Substitutions in an antibody Fv directed at an M48 family metallopeptidase

The target is an M48 family metallopeptidase from Eggerthellaceae, possibly a single domain of it: MVEACVPPLVAAWEPIMGVRAGRLAYRNMTSRWGSCQPATGRICINVRLALYPPECLEYVVVHELCHLRERGHGQRFKDLMDTYMPDWRERRAKLR

The starting Fv, numbered sequentially along each chain, is: VH: QVQLQQSGPELVRPGASVKMSCKASGYSFSEYNIHWVKQRPGQALEWIGMIIPVFDTVTLNQKFRGKATLNVDKSSNTAYMQLSSLTSEDSAVYYCARNTVDGDYWGQGTTLTVSS VL: DIQMTQSPASLSASVGETVTITCRASENILDILTWYQQKQGKSPQLLVYNANNLAEGVPSRFSGSGSGTQFSLKINSLQPEDFGGYFCQHPGPSSYTFGGGTKLEVK

A model of the two together, with the target as the first chain:
């Protein structure tokens, strides 16, 4: 499910965000929903996202892609997220 | 080699419907969005909407709700757009496109003429 | 919805001249602005993404600049192949918005 859904989401968002992801990985993660290695573009997505509404998976994909533009979670990251996905905070809240 | 081959020109009467196609080759069809764009002669491009083939998920520009219907046939790697209740305002060239960050792939366009 | 206002609508110039085309967004879009070239009878081709990044294969005489609501595309030392249409676009997540376009004609 997650493995089939993430490549199309990445392909859809790359031109919007002006970024190119590297390798995609999928893991059962205990402490985070995803990760990004900015130097390589490697993005890992938590397979547990299959248990949540589809908009949550999309949010995590966009969040990790955003790290290809901005590494931290400061105001610049939030400004980018607000522009890319205005309702990102609502989607994040569903992941609790 | 990525290609988007669109169906041929259409001449239709007002009030009718038309269905045009966009056949994709050279890439994994289900992994990329297909966009549809309208361009009247001498006018700006208008985004109609997009479809994500793996999910059959459609996002439409509100202006085209009730006018355009987007579908895919994954077995033939073909996207379809149907336009209904045609008027002279619908006469235009219609493009399908697949966008990437470092390049775009556009069909050649389908010319629709709505004439009494 | 975000609106893109592009100017000028048409522009005449000679080979070797430098031209600038502008695009204004109705609200702050950071640097999320794309420029396309469209030659007569052909589909659009990508020139610039995220305001100032040249797409692969685009000559360095093209440059983009701006952020927020005000953006520019500059073409230095025009070549014969540069005449045609240009438009800006904001690639939003739920709505793609195009500028009105600029027709660049040979003087």
């Amino acid at each position: 499910m997650v493995e089939a859904c993430v490549p199309p989401l990445v392909a859809a968002w790359e031109p919007i965000m002006g970024v190119r992801a590297g390798r995609l990985a999928y893991r059962n993660m205990t402490s985070r929903w995803g990760s990004c290695q900015p130097a390589t573009g490697r993005i890992c997505i938590n397979v547990r996202l299959a248990l949540y509404p589809p908009e949550c998976l999309e949010y995590v994909v966009v969040h990790e892609l955003c790290h290809l533009r901005e590494r931290g979670h400061g105001q610049r990251f939030k400004d980018l997220m607000d522009t890319y996905m205005p309702d990102w905070r609502e989607r994040r809240a569903k992941l609790r | 080699q990525v290609q988007l081959q669109q169906s041929g020109p259409e001449l239709v009467r007002p009030g009718a419907s038309v269905k045009m196609s966009c056949k994709a080759s050279g890439y994994s069809f289900s992994e990329y969005n297909i966009h549809w764009v309208k361009q009247r002669p001498g006018q700006a491009l208008e985004w109609i909407g997009m479809i994500i083939p793996v999910f059959d998920t459609v996002t439409l520009n509100q202006k085209f709700r009730g006018k355009a219907t987007l579908n895919v046939d994954k077995s033939s790697n073909t996207a379809y757009m149907q336009l209904s209740s045609l008027t002279s305002e619908d006469s235009a060239v219609y493009y399908c496109a697949r966008n990437t960050v470092d390049g775009d792939y556009w069909g050649q366009g389908t010319t629709l003429t709505v004439s009494s | 919805d975000i609106q893109m206002t592009q100017s000028p609508a048409s522009l005449s110039a000679s080979v070797g001249e430098t031209v600038t085309i502008t695009c204004r967004a109705s609200e702050n879009i950071l640097d999320i602005l794309t420029w396309y070239q469209q030659k007569q009878g052909k589909s659009p081709q990508l020139l610039v993404y995220n305001a100032n990044n040249l797409a692969e294969g685009v000559p360095s005489r093209f440059s983009g600049s701006g952020s927020g609501t005000q953006f520019s595309l500059k073409i230095n030392s025009l070549q014969p192949e540069d005449f045609g249409g240009y438009f800006c676009q904001h690639p939003g997540p739920s709505s793609y918005t195009f500028g009105g376009g600029t027709k660049l004609e040979v003087k």

All structures and binding effects described here are computed, not measured.

The first round makes VL I32→F, replacing a side chain that rests against target T83 and Y84. Should the binder carry this substitution, its predicted affinity falls sharply. No reliable pose emerges, perhaps because the ring is too bulky for the site.

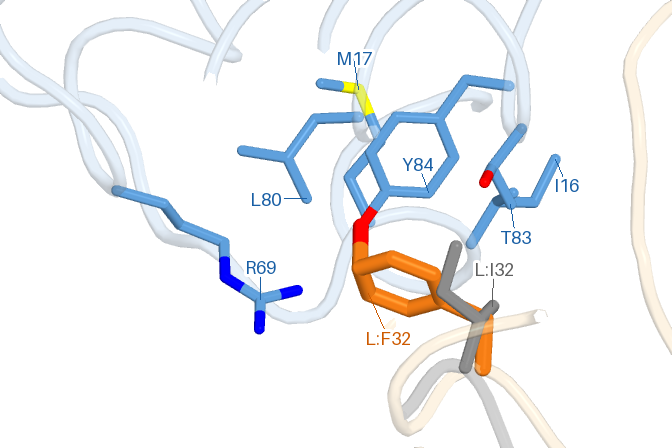
VL I32→F near target M17, T83 and Y84, with the old side chain gray, the new one orange and target residues blue. The close-ups each come from a single predicted structure, whose polar contacts are dashed; the text goes by what most predictions agree on, which may be fewer bonds.

Next, VH F55→H alters a ring that lies against target C5. This variant is predicted to bind far more loosely than the incumbent, still the starting design. Its placement is uncertain, and the smaller, more polar imidazole probably suits this nonpolar patch poorly.

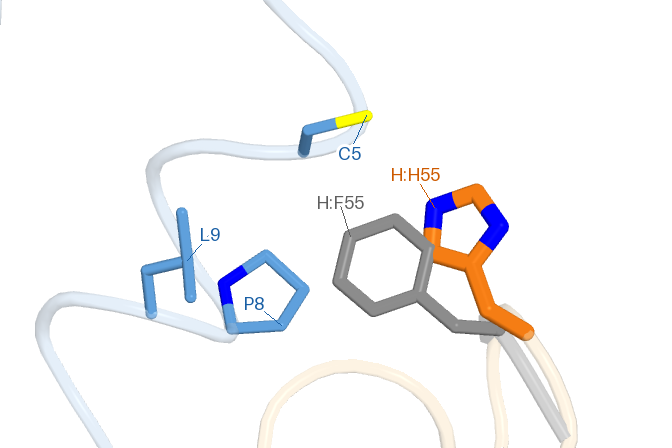
VH F55→H, overlaid on the earlier pose, with target C5, P8 and L9.

Round three combines VH F55→I, VL I29→Q and VL D31→W. The original residues respectively contact target C5, graze T83 and form a salt bridge with R69. The set is classed as strongly affinity-reducing in prediction. No dependable pose results, and the blame cannot be apportioned.

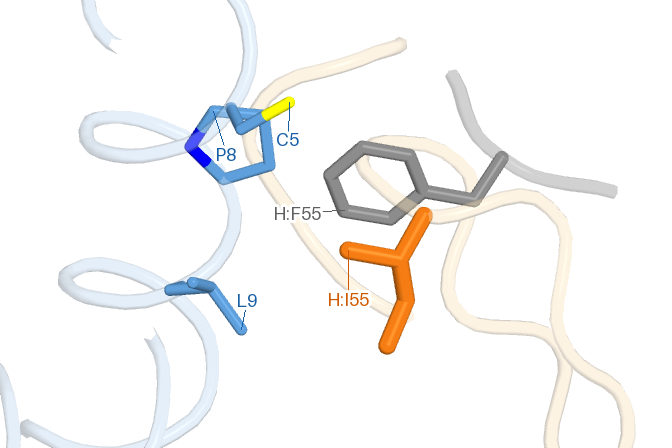
VH F55→I, overlaid on the earlier pose, with target C5, P8 and L9.

VH Y32→W enlarges a ring that sits on target A11. With it, predicted affinity holds steady, and the incumbent stays. Tryptophan keeps the A11 contact, suggesting that either ring serves, while VL I32 trades target T83 and Y84 for M17.

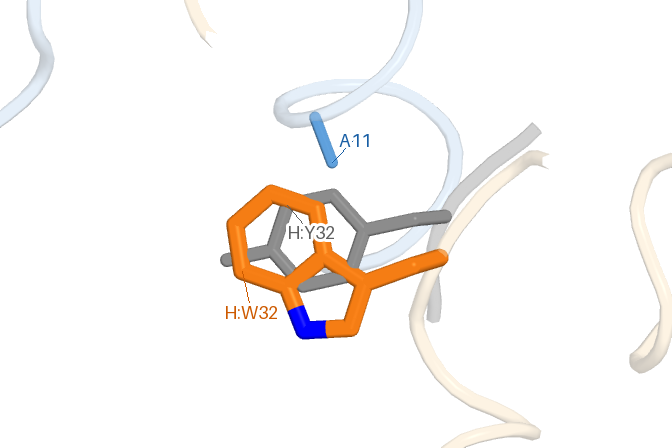
VH Y32→W beside target A11.

Round five pairs VH P53→V, at a position without steady target contact, with VL D31→N, at the salt bridge to target R69. The variant is predicted to bind far more tightly and becomes the incumbent. VL N31 hydrogen-bonds to R69, and VL I32 gains target I16 and M17. VH V53 remains out of contact but might reshape its loop; neither substitution can be credited alone.

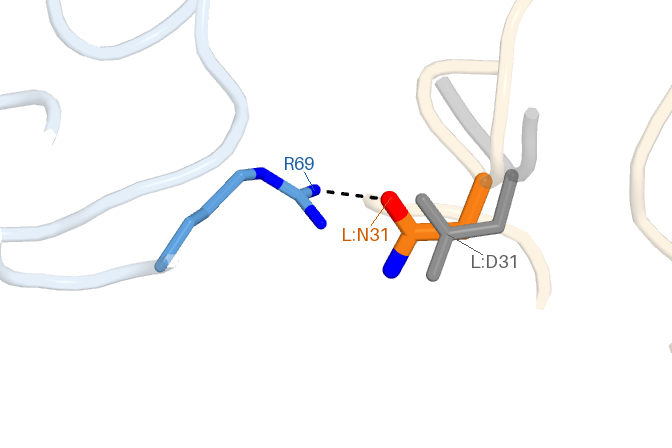
VL D31→N with target R69, the old binder overlaid on the new pose.

VH Y32→M removes a ring that now only brushes target P8 and A11. The prediction classes it as affinity-reducing. Methionine finds no lasting contact, and VL Y96 loses target I16. Since tryptophan is tolerated, an aromatic ring may help seat the binder.

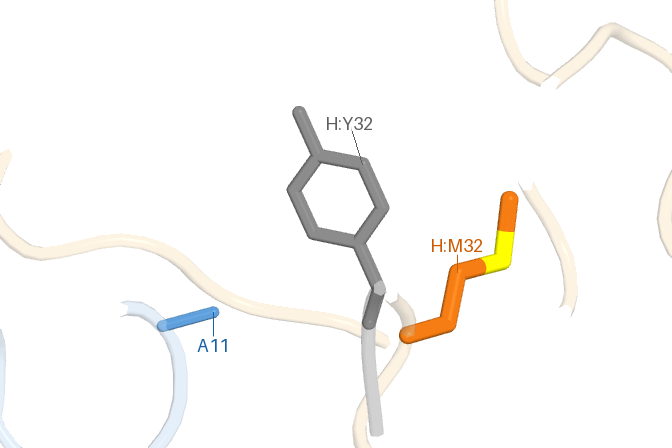
VH Y32→M beside target A11.

Round seven brings VH E31→H, VH D102→P and VL L30→A. VH E31 skims target P7, P8 and A11, VH D102 pairs with R20, and VL L30 grazes L80 and Y84. Should the binder carry all three, its expected affinity drops steeply. With no reliable pose, the cause remains unresolved.

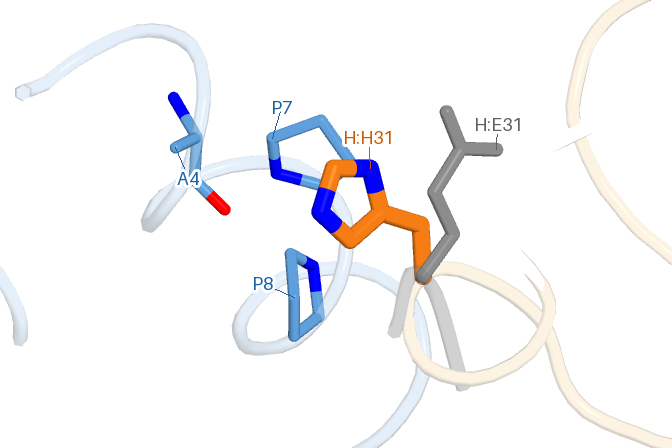
VH E31→H near target A4, P7 and P8.

VL N31→I replaces the amide that hydrogen-bonds to target R69. This variant is predicted to bind much more loosely than the incumbent. Isoleucine makes no steady contact, and other VL contacts with target I16 and Y84 lapse. The likely reason is that a hydrocarbon side chain cannot accept the arginine's hydrogen bond.

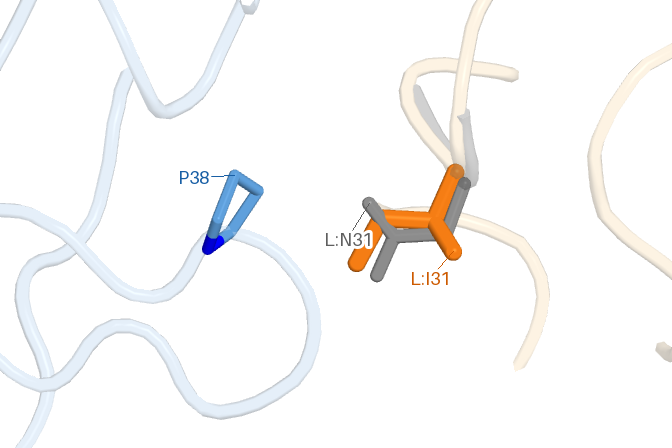
VL N31→I with target P38, the old binder overlaid on the new pose.

Round nine shortens both the salt-bridge partner of target R20, by VH D102→A, and a side chain touching target I16 and M17, by VL I32→V. The computed classification is affinity-reducing. Alanine loses steady contact, while valine keeps I16 and exchanges M17 for G18. Either change could account for the decline.

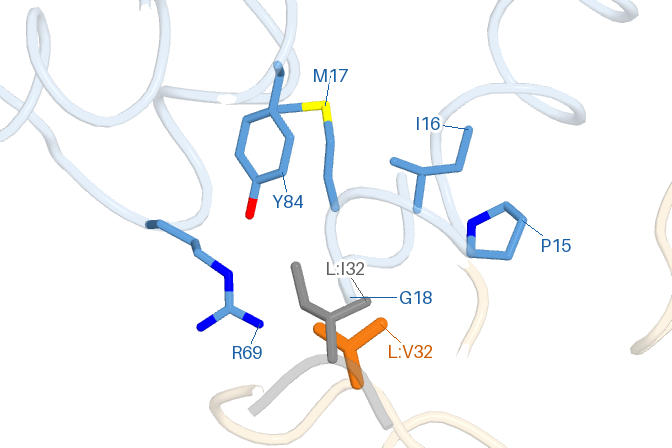
VL I32→V near target I16, M17 and G18.

VH V101→L lengthens a side chain lying against target E14, P15, G18 and R20. With leucine here, predicted affinity rises, and the variant becomes the incumbent. Leucine retains E14, P15 and R20 and gains no new partner, so the contacts do not explain the improvement. It may simply fill the space better.

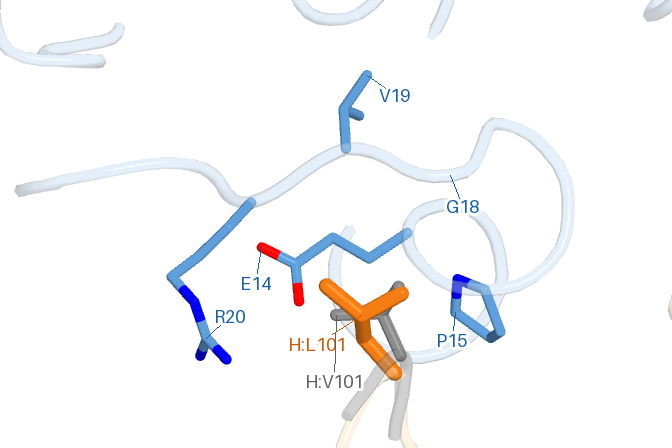
VH V101→L among target E14, P15, G18, V19 and R20.

VL P93→F replaces a proline nestled against target W13, I16 and Y84. The variant is expected to bind far more loosely. Despite its size, phenylalanine only grazes I16, T83 and Y84, which suggests that the site needs proline's compact shape or its constraint on the backbone.

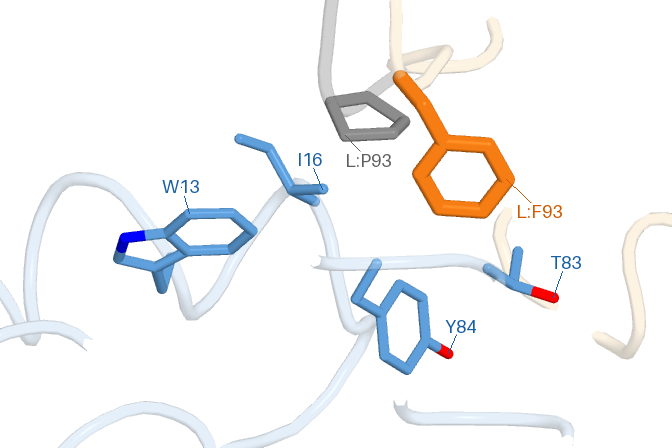
VL P93→F with target W13, I16, T83 and Y84.

Round twelve combines VH F55→E, L101→S and D102→M. These positions respectively contact target C5 and L9, lie against E14, P15 and R20, and form the salt bridge with R20. The trio is predicted to be strongly affinity-reducing and yields no trustworthy pose. Making hydrophobic contact residues polar is a plausible cause, although no substitution is isolated.

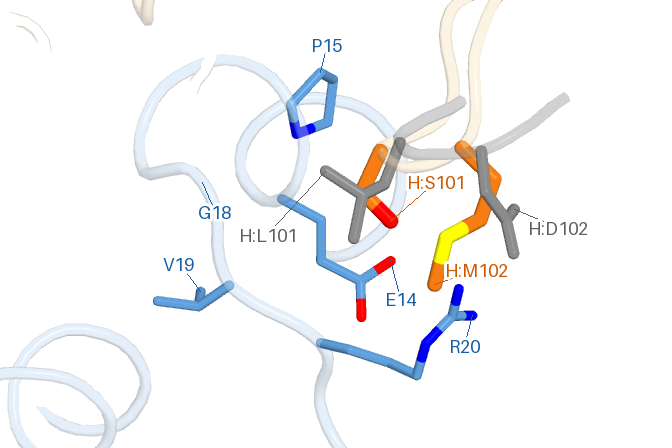
VH L101→S and D102→M, overlaid on the earlier pose, with target E14, P15 and R20.

Next come VH I52→L, T57→R and N99→M. VH I52 rests on target A12, VH T57 has no steady partner, and VH N99 brushes target A11 and P15. Should the binder carry this set, its predicted affinity rises, so it becomes the incumbent. Leucine contacts target P8, arginine forms a salt bridge with target E58, and methionine makes no lasting contact. The new charge pair is an attractive explanation, but is not tested separately.

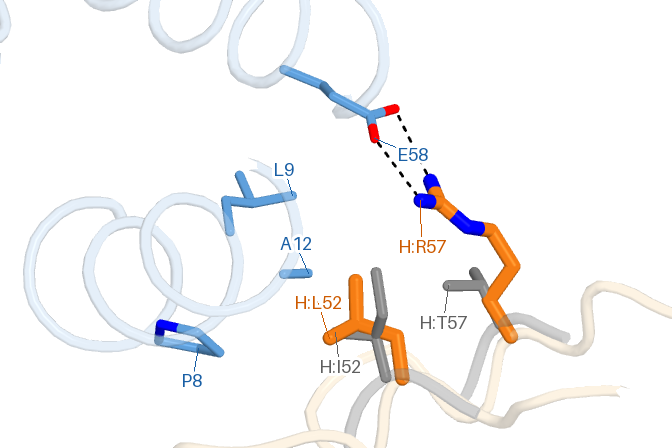
VH I52→L and T57→R with target P8, L9, A12 and E58.

Round fourteen makes VH E31→R, V54→Y and D102→P. The outgoing residues respectively skim target P7, P8 and A11, contact P8, and pair with R20. The variant is predicted to bind about as well as the incumbent, which is retained. Arginine lies against P7, tyrosine spans A4, C5 and P8, and proline touches R20 without a salt bridge. The added packing may offset the lost charge pair, or that pair may matter little.

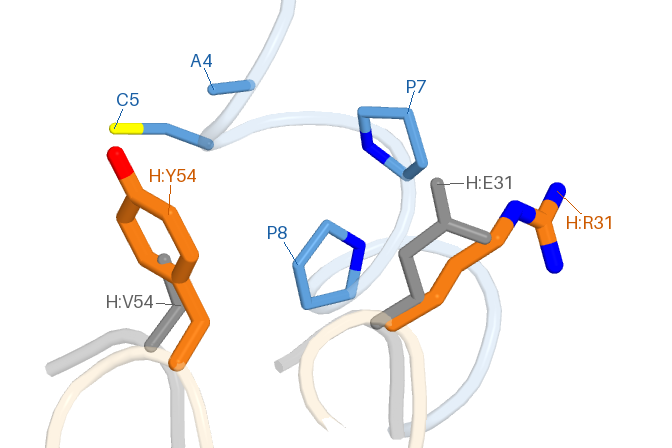
VH V54→Y and E31→R with target A4, C5, P7 and P8.

VH S30→A, VL N31→F and VL G92→L replace residues that respectively graze target P8, hydrogen-bond to R69 and graze I16. Together they are classed as strongly affinity-reducing in prediction. The pose shifts, with phenylalanine against R69 and L80, leucine just reaching T83 and Y84, and alanine still grazing P8. The lost hydrogen bond is a suspect, as in round eight, though bulk in place of glycine could also contribute.

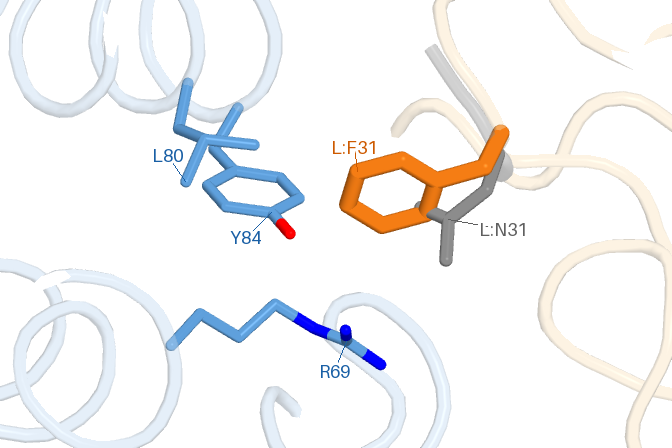
VL N31→F with target R69, L80 and Y84, the old binder overlaid on the new pose.

VL P93→K introduces a charge where proline meets target W13, I16 and Y84. With it, predicted affinity falls sharply. Lysine keeps only a faint contact with I16. Like phenylalanine, it probably cannot reproduce proline's close fit or loop shape.

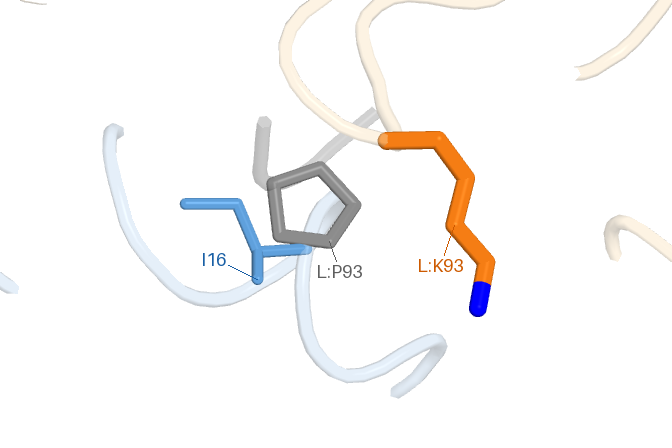
VL P93→K beside target I16.

The best design overall is the incumbent from round thirteen, carrying VH I52→L, P53→V, T57→R, N99→M and V101→L, together with VL D31→N. Its interface is modelled with confidence, and it is predicted to bind far better than the starting Fv.

Its sequence is: VH: QVQLQQSGPELVRPGASVKMSCKASGYSFSEYNIHWVKQRPGQALEWIGMILVVFDRVTLNQKFRGKATLNVDKSSNTAYMQLSSLTSEDSAVYYCARMTLDGDYWGQGTTLTVSS VL: DIQMTQSPASLSASVGETVTITCRASENILNILTWYQQKQGKSPQLLVYNANNLAEGVPSRFSGSGSGTQFSLKINSLQPEDFGGYFCQHPGPSSYTFGGGTKLEVK

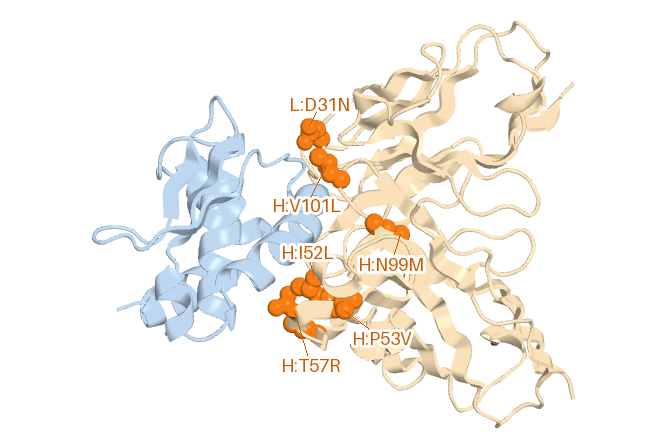
The whole final complex, with the target pale blue, the binder pale orange and side chains that differ from the start as orange spheres.

The predictions favor hydrophobic coverage of the target's N-terminal helical surface. This means phenylalanine at VH 55 against target C5 and L9, an aromatic ring at VH 32 over A11, and leucine at VH 101 against E14, P15 and R20. VH L52 and V54 cover target P8, while VL I32 at target M17 and VL P93 at W13, I16 and Y84 are best retained.

The target's charged residues are matched by polar partners: VL N31 for R69, VH R57 for E58 and VH D102 for R20. Evidence is firmest for VL N31, since VH R57 arrives with other substitutions and VH D102 can be replaced in one combination without predicted loss. The predictions disfavor hydrophobic residues at VL 31, phenylalanine at VL 32, phenylalanine or lysine at VL 93, histidine at VH 55 and methionine at VH 32.